# A minibinder against the UPF0225 protein NCTC10918_02300

The surface this binder covers is built from helix, strand and loop, with aromatic and other nonpolar side chains lying among charged ones. It belongs to the UPF0225 protein NCTC10918_02300 from Actinomycetes. The binder, 81 residues long, meets it with its first two helices and the loop between them.

Target sequence: MSETTLYDPQTRCPCTSGEVYGACCGRYLGEFAASGTLVAPMPLALMRSRFTAFALHDAPYLLASWHPHTRPAELTLDETLRWYRLDILGSSGGPFDAVGTVEFVAYYRSVPGTPAEERVKGTMQEKSRFEKVNGTWYYLDGEVS

Starting binder sequence: SAERLERHFDLVVRAFLEMAKRNGIPDYMVLIAENFREMRRLARRLSRRVSEEEARRILGEAARRARTPEEFFALAERALQ

The predicted pose of the binder on its target:
């Protein structure tokens, strides 16, 4: 079950842009849920929507937005981890470009119910590559710093 | 302590992602999400048994030798025996 259809559009977007979900990633996750269409107009928008998909456990959106050449056959997301913050360090690629990048730091931690002696938190930094194929932006791959 | 666990967990994640980078395994958010439970378990065991210096040595060896997440965890766990 995807949390995407139940997420309140007036709540802050999980991608931590500062906008409400309905005005931010909800435009892209919602359109995909309704029509199967990927509509993020540039790498930055796609990256934010993919982070939100990680946070909401929307595996169909993640798989669909993966470049066909790098897409995994299946995806299982651990329910004991939550992604809670995304800091964008830089990006390239506008709506009319064919390639682009996004460099970011993603923050994660154990879910609130985790026993105290097992709780952890962390960050990871990635420079992600994106490619537009037939008018649609896809996540290609990344490099960890 | 909680601080010690956090430091060992950071070491586990860094070594794990280095292994992934060397072996061309993409999408590091997915790798973290899929392996979170095992990384946490390994970090907890390391934090109870070894210093950060020794953890780096064990994890570095595992990262150098492993070709898959499963091999990484197996190598690191064996070194704790």
């Amino acid at each position: 079950m995807s949390e995407t259809t139940l997420y309140d559009p007036q709540t802050r977007c999980p991608c931590t842009s500062g906008e409400v979900y309905g005005a931010c990633c909800g435009r892209y996750l919602g359109e995909f849920a309704a029509s199967g269409t990927l509509v993020a107009p540039m790498p930055l928008a796609l990256m934010r929507s993919r982070f939100t998909a990680f946070a909401l456990h929307d595996a169909p959106y993640l798989l669909a937005s993966w470049h066909p050449h790098t897409r995994p056959a299946e995806l299982t997301l651990d329910e004991t981890l939550r992604w809670y913050r995304l800091d964008i360090l830089g990006s390239s690629g506008g709506p009319f470009d064919a390639v682009g990048t996004v460099e970011f730091v993603a923050y994660y931690r154990s879910v609130p119910g985790t026993p105290a002696e097992e709780r952890v938190k962390g960050t990871m930094q990635e420079k992600s590559r994106f490619e537009k194929v037939n008018g649609t932006w896809y996540y290609l791959d990344g490099e960890v710093s | 302590s909680a601080e010690r666990l956090e430091r060992h967990f950071d070491l586990v994640v860094r070594a794990f992602l280095e292994m992934a980078k060397r072996n061309g395994i993409p999408d590091y958010m997915v790798l973290i999400a899929e392996n979170f439970r095992e990384m946490r378990r390994l970090a907890r065991r390391l934090s109870r048994r070894v210093s950060e210096e020794e953890a780096r040595r064990i994890l570095g060896e595992a990262a150098r030798r492993a070709r898959t997440p499963e091999e990484f965890f197996a190598l690191a766990e064996r070194a704790l025996q």

All structures and binding effects here are model predictions, not experimental findings. Each variant is made from the running best, initially the starting binder, and compared with it. Residues belong to the binder unless marked as the target's.

## The two helices and their connecting loop

Would alanine in place of Phe9, arginine in place of Lys21 and alanine in place of Phe36 hurt how this binder sticks?

Result: Yes, they are predicted to hurt badly. Phe36 lies against six target residues, including Leu81, Tyr108 and Val120, and alanine reaches only Leu81. Position 9 lets go of target Tyr108 and Val120, and position 21 loses its salt bridge to target Glu143. Lost packing is a likely cause, though no single replacement can be blamed.

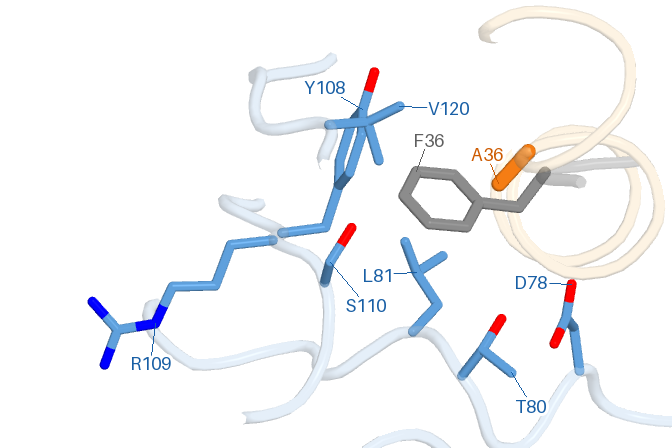
Alanine (orange) in place of Phe36 (gray), with target residues including Leu81, Tyr108 and Val120 in blue. Throughout, dashed lines are the polar contacts of just the one model drawn; the discussion ignores those that don't recur across predictions.

What would you expect from proline in place of Leu17, glutamate in place of Asp27 and proline in place of Arg44?

Result: Expect much weaker binding, with no reliable placement on the target. In the running best, Asp27 pairs with target Arg50 and Arg44 with target Glu118, while Leu17 only grazes target Val144. Both prolines fall within helices, where they may disrupt backbone hydrogen bonding.

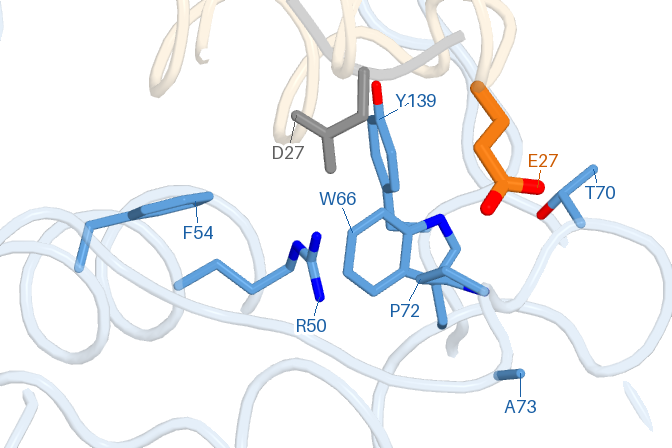
Glutamate in place of Asp27, overlaid on the earlier pose, near target Arg50, Trp66 and Tyr139.

Does the variant with glutamine in place of Leu5, tyrosine in place of Ala33 and glutamine in place of Phe36 show enhanced affinity?

Result: No, predicted affinity is greatly diminished, and the bound arrangement is uncertain. Leu5 and Phe36 both offer nonpolar surface to target Val120, while Ala33 sits close enough to target Asp78 for their backbones to hydrogen-bond. Polar glutamines and a bulky tyrosine could each disturb this fit.

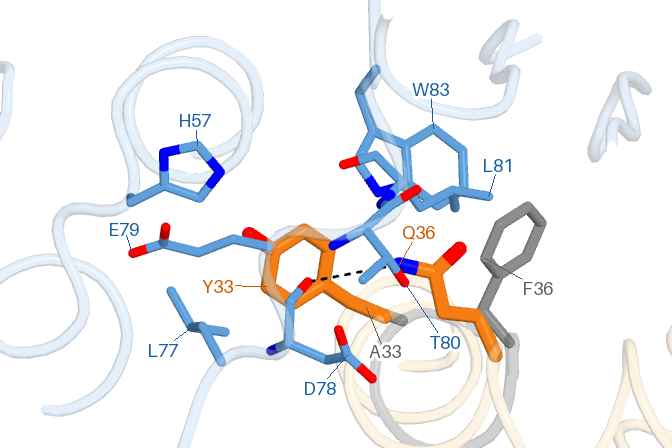
Glutamine in place of Phe36 and tyrosine in place of Ala33, near target Asp78, Leu81 and Trp83.

## The start of the second helix

I need a binder at least as good as the running best. Does histidine in place of Tyr28 clear that bar?

Result: No, it is predicted to fall far short. Tyrosine rests on target Glu126, Glu143 and Val144. With histidine the binder shifts, position 28 moves to target Trp66 and Pro72, and Met29 loses target Phe51 and Phe54. The larger ring apparently helps hold this end of the helix in position.

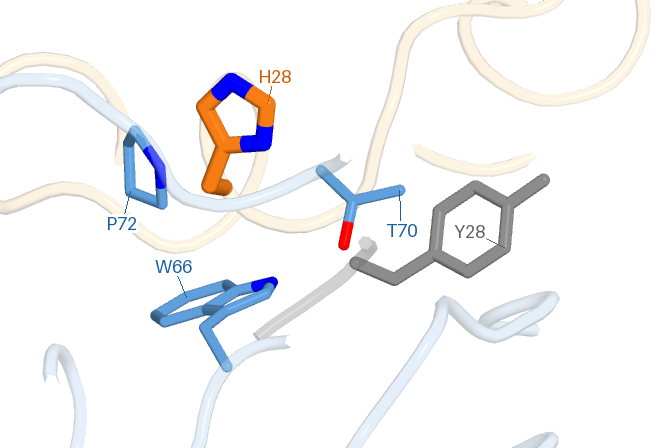
Histidine in place of Tyr28, with the earlier binder overlaid on the new pose, near target Trp66, Thr70 and Pro72.

Is the variant with tryptophan in place of Ile32 and lysine in place of both Ala33 and Arg44 an improvement?

Result: No, it is a predicted step backward. Ile32 fits against target Trp83, Tyr108 and Met124, whereas tryptophan, in a shifted binder, meets target Pro72, Glu74 and Leu75. The backbone bond at position 33 moves from target Asp78 to Thr76, and Lys44 keeps the salt bridge to target Glu118. Added bulk at 32 and 33 may force the shift.

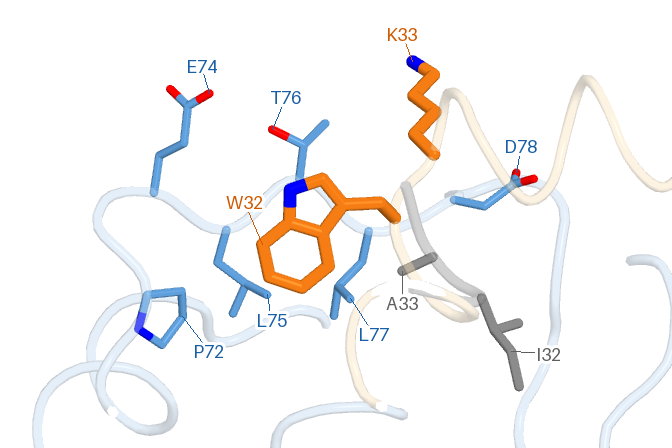
Tryptophan in place of Ile32 and lysine in place of Ala33, with the earlier binder overlaid on the new pose, near target Leu75, Thr76 and Asp78.

Does binding survive glutamate in place of Met29 intact?

Result: No, it is predicted to weaken sharply, and no dependable complex emerges. Methionine reaches into a hydrophobic pocket formed by target Phe51, Phe54, Trp83, Phe104 and Met124. Burying a charge there probably costs too much, since these side chains cannot replace the water it must shed.

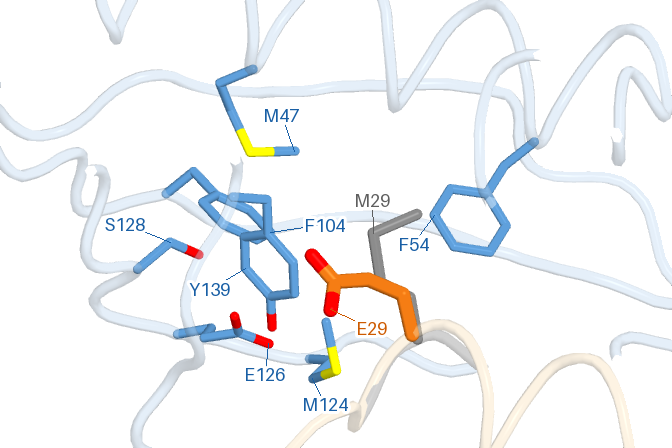
Glutamate in place of Met29, near target Phe54, Phe104 and Met124.

Would isoleucine in place of Met29, asparagine in place of Val30 and histidine in place of Phe36 hurt binding?

Result: Yes, the predicted harm is large. Isoleucine is nonpolar but shorter than methionine, and misses target Phe51 and Phe104. Asn30 loses target Leu75, and His36 loses target Thr80, Ser110 and Val120. An underfilled pocket is a plausible cause, but the replacements are not tested separately here.

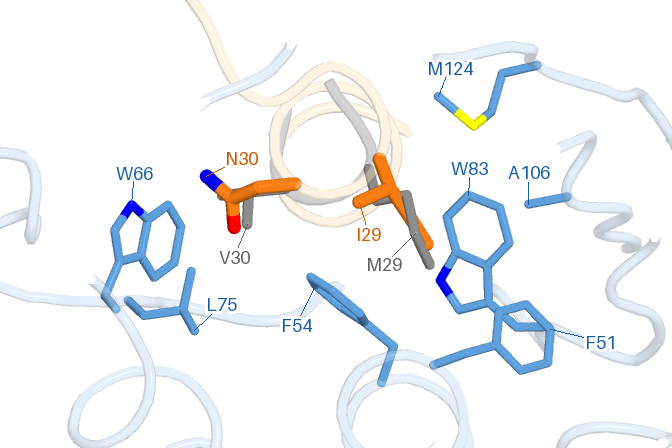
Isoleucine in place of Met29 and asparagine in place of Val30, near target Phe51, Phe54 and Trp66.

What would you expect if glutamate were put in place of Ala33?

Result: Expect far weaker binding. Alanine's backbone bonds to that of target Asp78, but the variant finds no convincing seat on the target. A longer side chain probably crowds this close approach, and the neighbouring aspartate may also repel its charge.

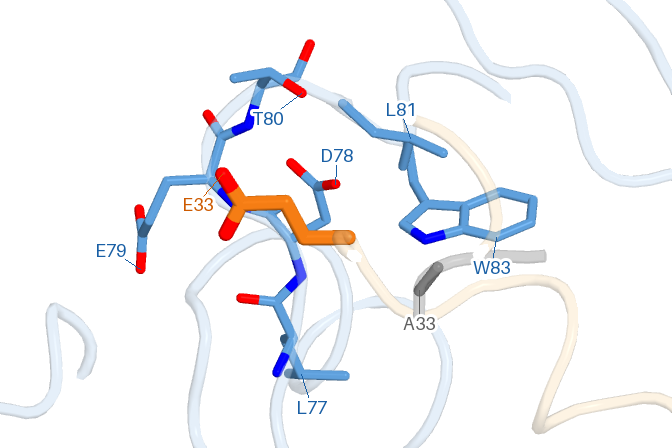
Glutamate in place of Ala33, overlaid on the earlier pose, near target Leu77, Asp78 and Glu79.

## The first helix

Does tryptophan in place of Leu5 enhance affinity over the running best?

Result: No, computed affinity is diminished. Tryptophan keeps leucine's contacts with target Glu118 and Val120 and adds a hydrogen bond to the backbone of target Arg119, while Glu6 loses touch with target Lys121. These contacts do not clearly explain the decline.

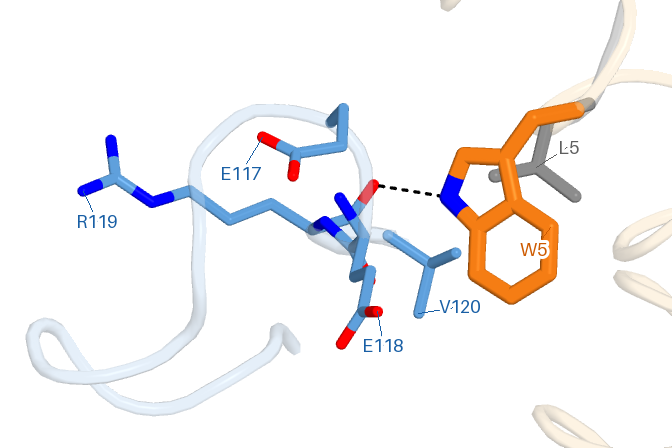
Tryptophan in place of Leu5, near target Glu118, Arg119 and Val120.

If the bar is a binder at least as good as the running best, does glutamate in place of Phe9 clear it?

Result: Yes, it roughly matches it in the prediction. Glutamate gives up target Tyr108 but still touches target Val120, suggesting that the ring at position 9 is dispensable. With no clear gain, the starting binder remains the running best.

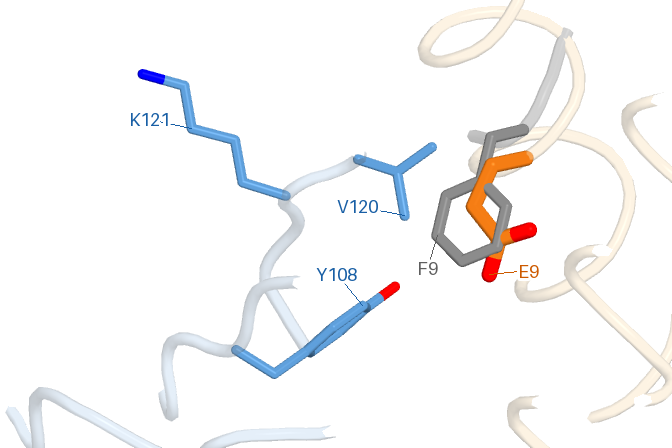
Glutamate in place of Phe9, near target Tyr108, Val120 and Lys121.

## The loop and the adjoining helical face

Is the variant with asparagine in place of Asp27, alanine in place of Val30 and histidine in place of Phe36 an improvement?

Result: Yes, a predicted improvement, and all three replacements are carried forward. Asn27 gives up the salt bridge to target Arg50 but removes a negative charge near target Glu126. Ala30 keeps target Phe54 and Trp66, and His36 keeps target Asp78, Leu81 and Tyr108. Ala33 now reaches target Phe54, and Glu34 target Leu75. Less repulsion or a closer seating of the helix could account for the gain.

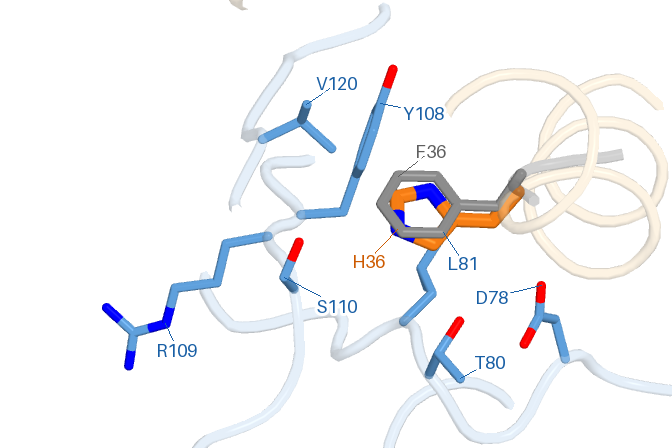
Histidine in place of Phe36, near target Asp78, Leu81 and Tyr108.

What would you expect from isoleucine in place of Glu6, leucine in place of Ala30 and aspartate in place of Arg40?

Result: Expect much weaker binding. Ile6 hardly reaches target Lys121, and Asp40 only brushes target Val120. Leu30 adds contact with target Leu75, but Ala33 loses target Phe54 and its backbone bond to target Asp78. Leucine may prop the helix away, though the other replacements could contribute.

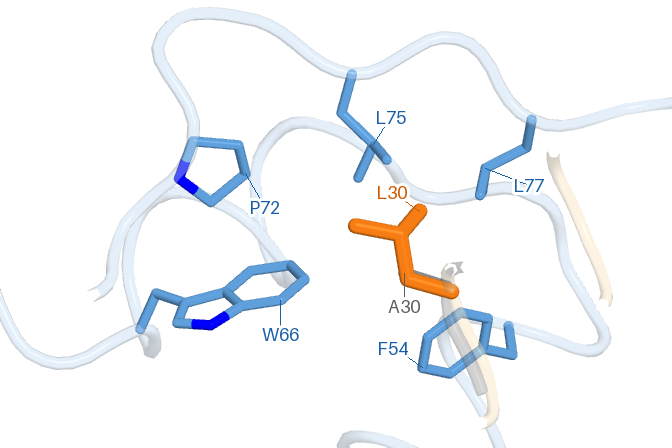
Leucine in place of Ala30, near target Phe54, Trp66 and Leu75.

Does arginine in place of Ile25 give enhanced affinity over the running best?

Result: Yes, predicted affinity is enhanced, and this variant becomes the running best. Isoleucine makes no lasting contact, whereas arginine lies against target Asp141 and forms a salt bridge with target Glu143. Asn27 gains a hydrogen bond to target Tyr139, and the Tyr28 backbone gains one to target Glu126. Together these seem to outweigh the like charge of nearby target Arg129.

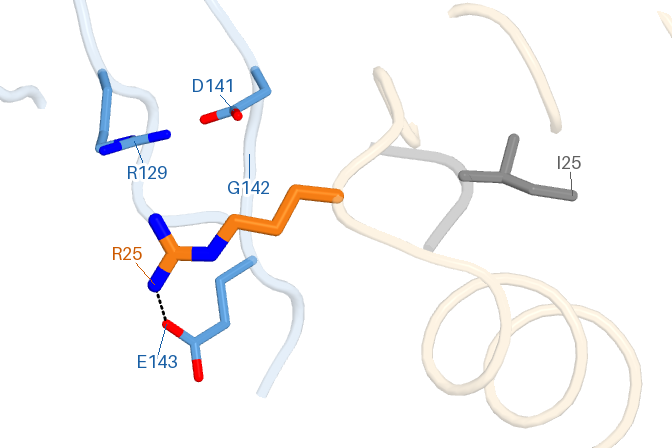
Arginine in place of Ile25, with the earlier binder overlaid on the new pose, near target Arg129, Asp141 and Glu143.

## Along the second helix

Does binding survive isoleucine in place of Phe9, phenylalanine in place of Tyr28 and tryptophan in place of Arg37 intact?

Result: No, modelled binding weakens greatly. Phe28 keeps tyrosine's contacts, and Ile9 loses target Tyr108, a loss tolerated with glutamate. Trp37 retains the backbone bond to target Asp78, but both it and His36 lose target Thr80. That may matter, although the contacts do not fully explain so large a drop.

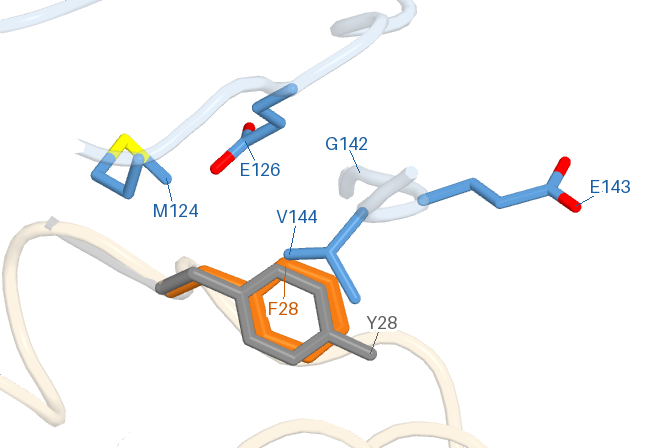
Phenylalanine in place of Tyr28, near target Glu126, Glu143 and Val144.

Would phenylalanine back in place of His36 hurt how the binder sticks?

Result: No, the prediction shows no real effect, and histidine stays. Phenylalanine trades the hydrogen bond to target Thr80 for contact with target Ser110 and Val120. Either ring seems to serve, which suggests that the earlier three-part gain owes more to position 27, position 30 or both.

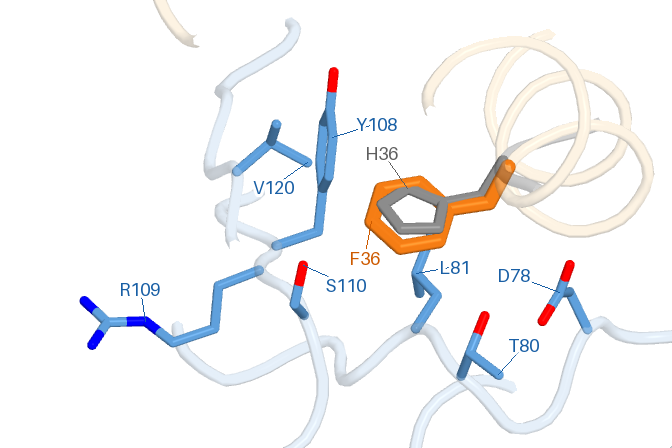
Phenylalanine in place of His36, near target Thr80, Tyr108 and Val120.

What would you expect from tyrosine in place of Ala33, on its own?

Result: Expect weaker binding. Tyrosine spreads over target Phe54, Leu77, Asp78, Leu81 and Trp83, yet the backbone bond to target Asp78 disappears, and Leu5 leaves target Glu118 and Val120. The ring appears to win local contacts at the expense of the wider fit.

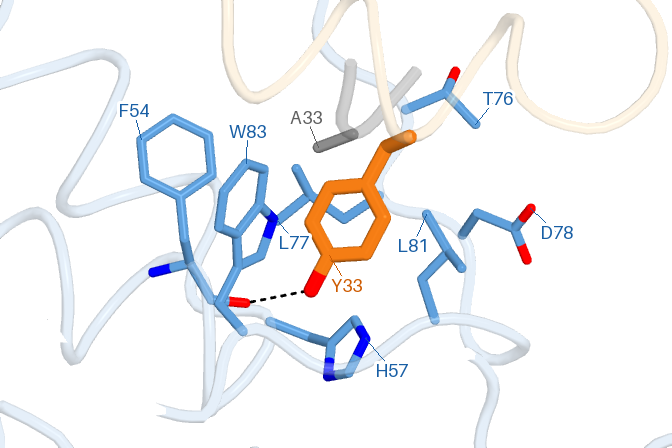
Tyrosine in place of Ala33, near target Phe54, Asp78 and Trp83.

Does the variant with tryptophan in place of Ala30 show enhanced affinity?

Result: No, predicted affinity is sharply diminished. Tryptophan touches target Trp66, Pro72 and Leu75 but loses target Phe54. As in the variant carrying Leu30, Ala33 parts from target Phe54 and loses its bond to target Asp78. This single replacement supports the idea that bulk at 30 wedges the helix away.

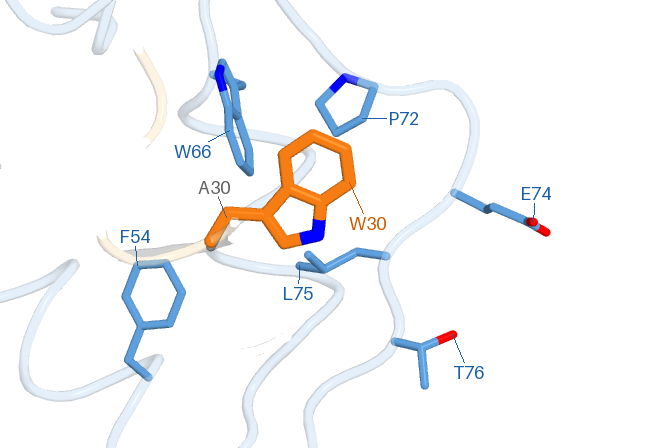
Tryptophan in place of Ala30, near target Phe54, Trp66 and Pro72.

I need at least a match for the running best. Does arginine in place of both Met29 and His36, with tyrosine in place of Arg44, clear that bar?

Result: No, it is predicted to fall far short, with no trustworthy bound structure. The variant removes methionine from the hydrophobic pocket, the ring beside target Tyr108 and the charge that pairs with target Glu118. Given the outcome with glutamate, a charge at position 29 is a likely contributor.

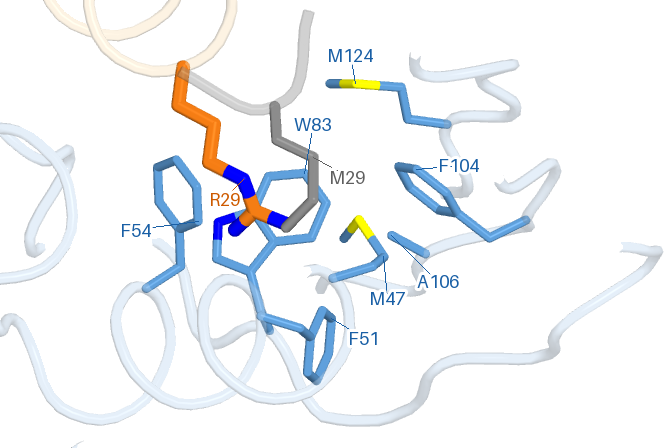
Arginine in place of Met29, near target Phe51, Phe54, Trp83 and Phe104.

## The whole interface

The best design overall carries arginine in place of Ile25, asparagine in place of Asp27, alanine in place of Val30 and histidine in place of Phe36. It is predicted to bind far better than the starting binder, through a confidently modelled interface.

Final binder sequence: SAERLERHFDLVVRAFLEMAKRNGRPNYMALIAENHREMRRLARRLSRRVSEEEARRILGEAARRARTPEEFFALAERALQ

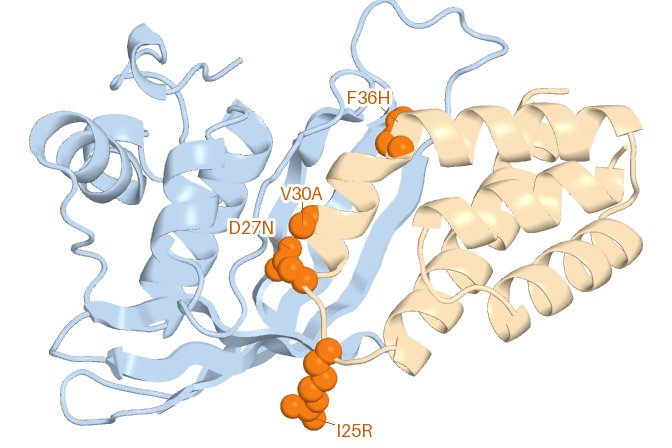
The final complex, with the target in pale blue, the binder in pale orange and the side chains that differ from the start as orange spheres.

What does this target want from a binder? The predictions favor a closely seated second helix, with a long, nonpolar methionine at 29 filling the pocket around target Phe51, Phe54 and Phe104. They favor tyrosine at 28, either histidine or phenylalanine at 36, and small side chains at 30 and 33, where alanine allows the backbone bond to target Asp78. Ile32 adds nonpolar packing, though it is never varied alone.

In the loop, the predictions favor arginine at 25, facing target Asp141 and Glu143. Neutral asparagine at 27 also fits, though its benefit is not isolated. On the first helix, position 9 can do without its ring, while position 5 fares better with leucine than tryptophan.

The predictions argue against charge at 29, bulk at 30 or 33, histidine at 28 and, less directly, proline within the helices. Extra contacts from a larger side chain are not expected to help if they unseat the rest of the binder.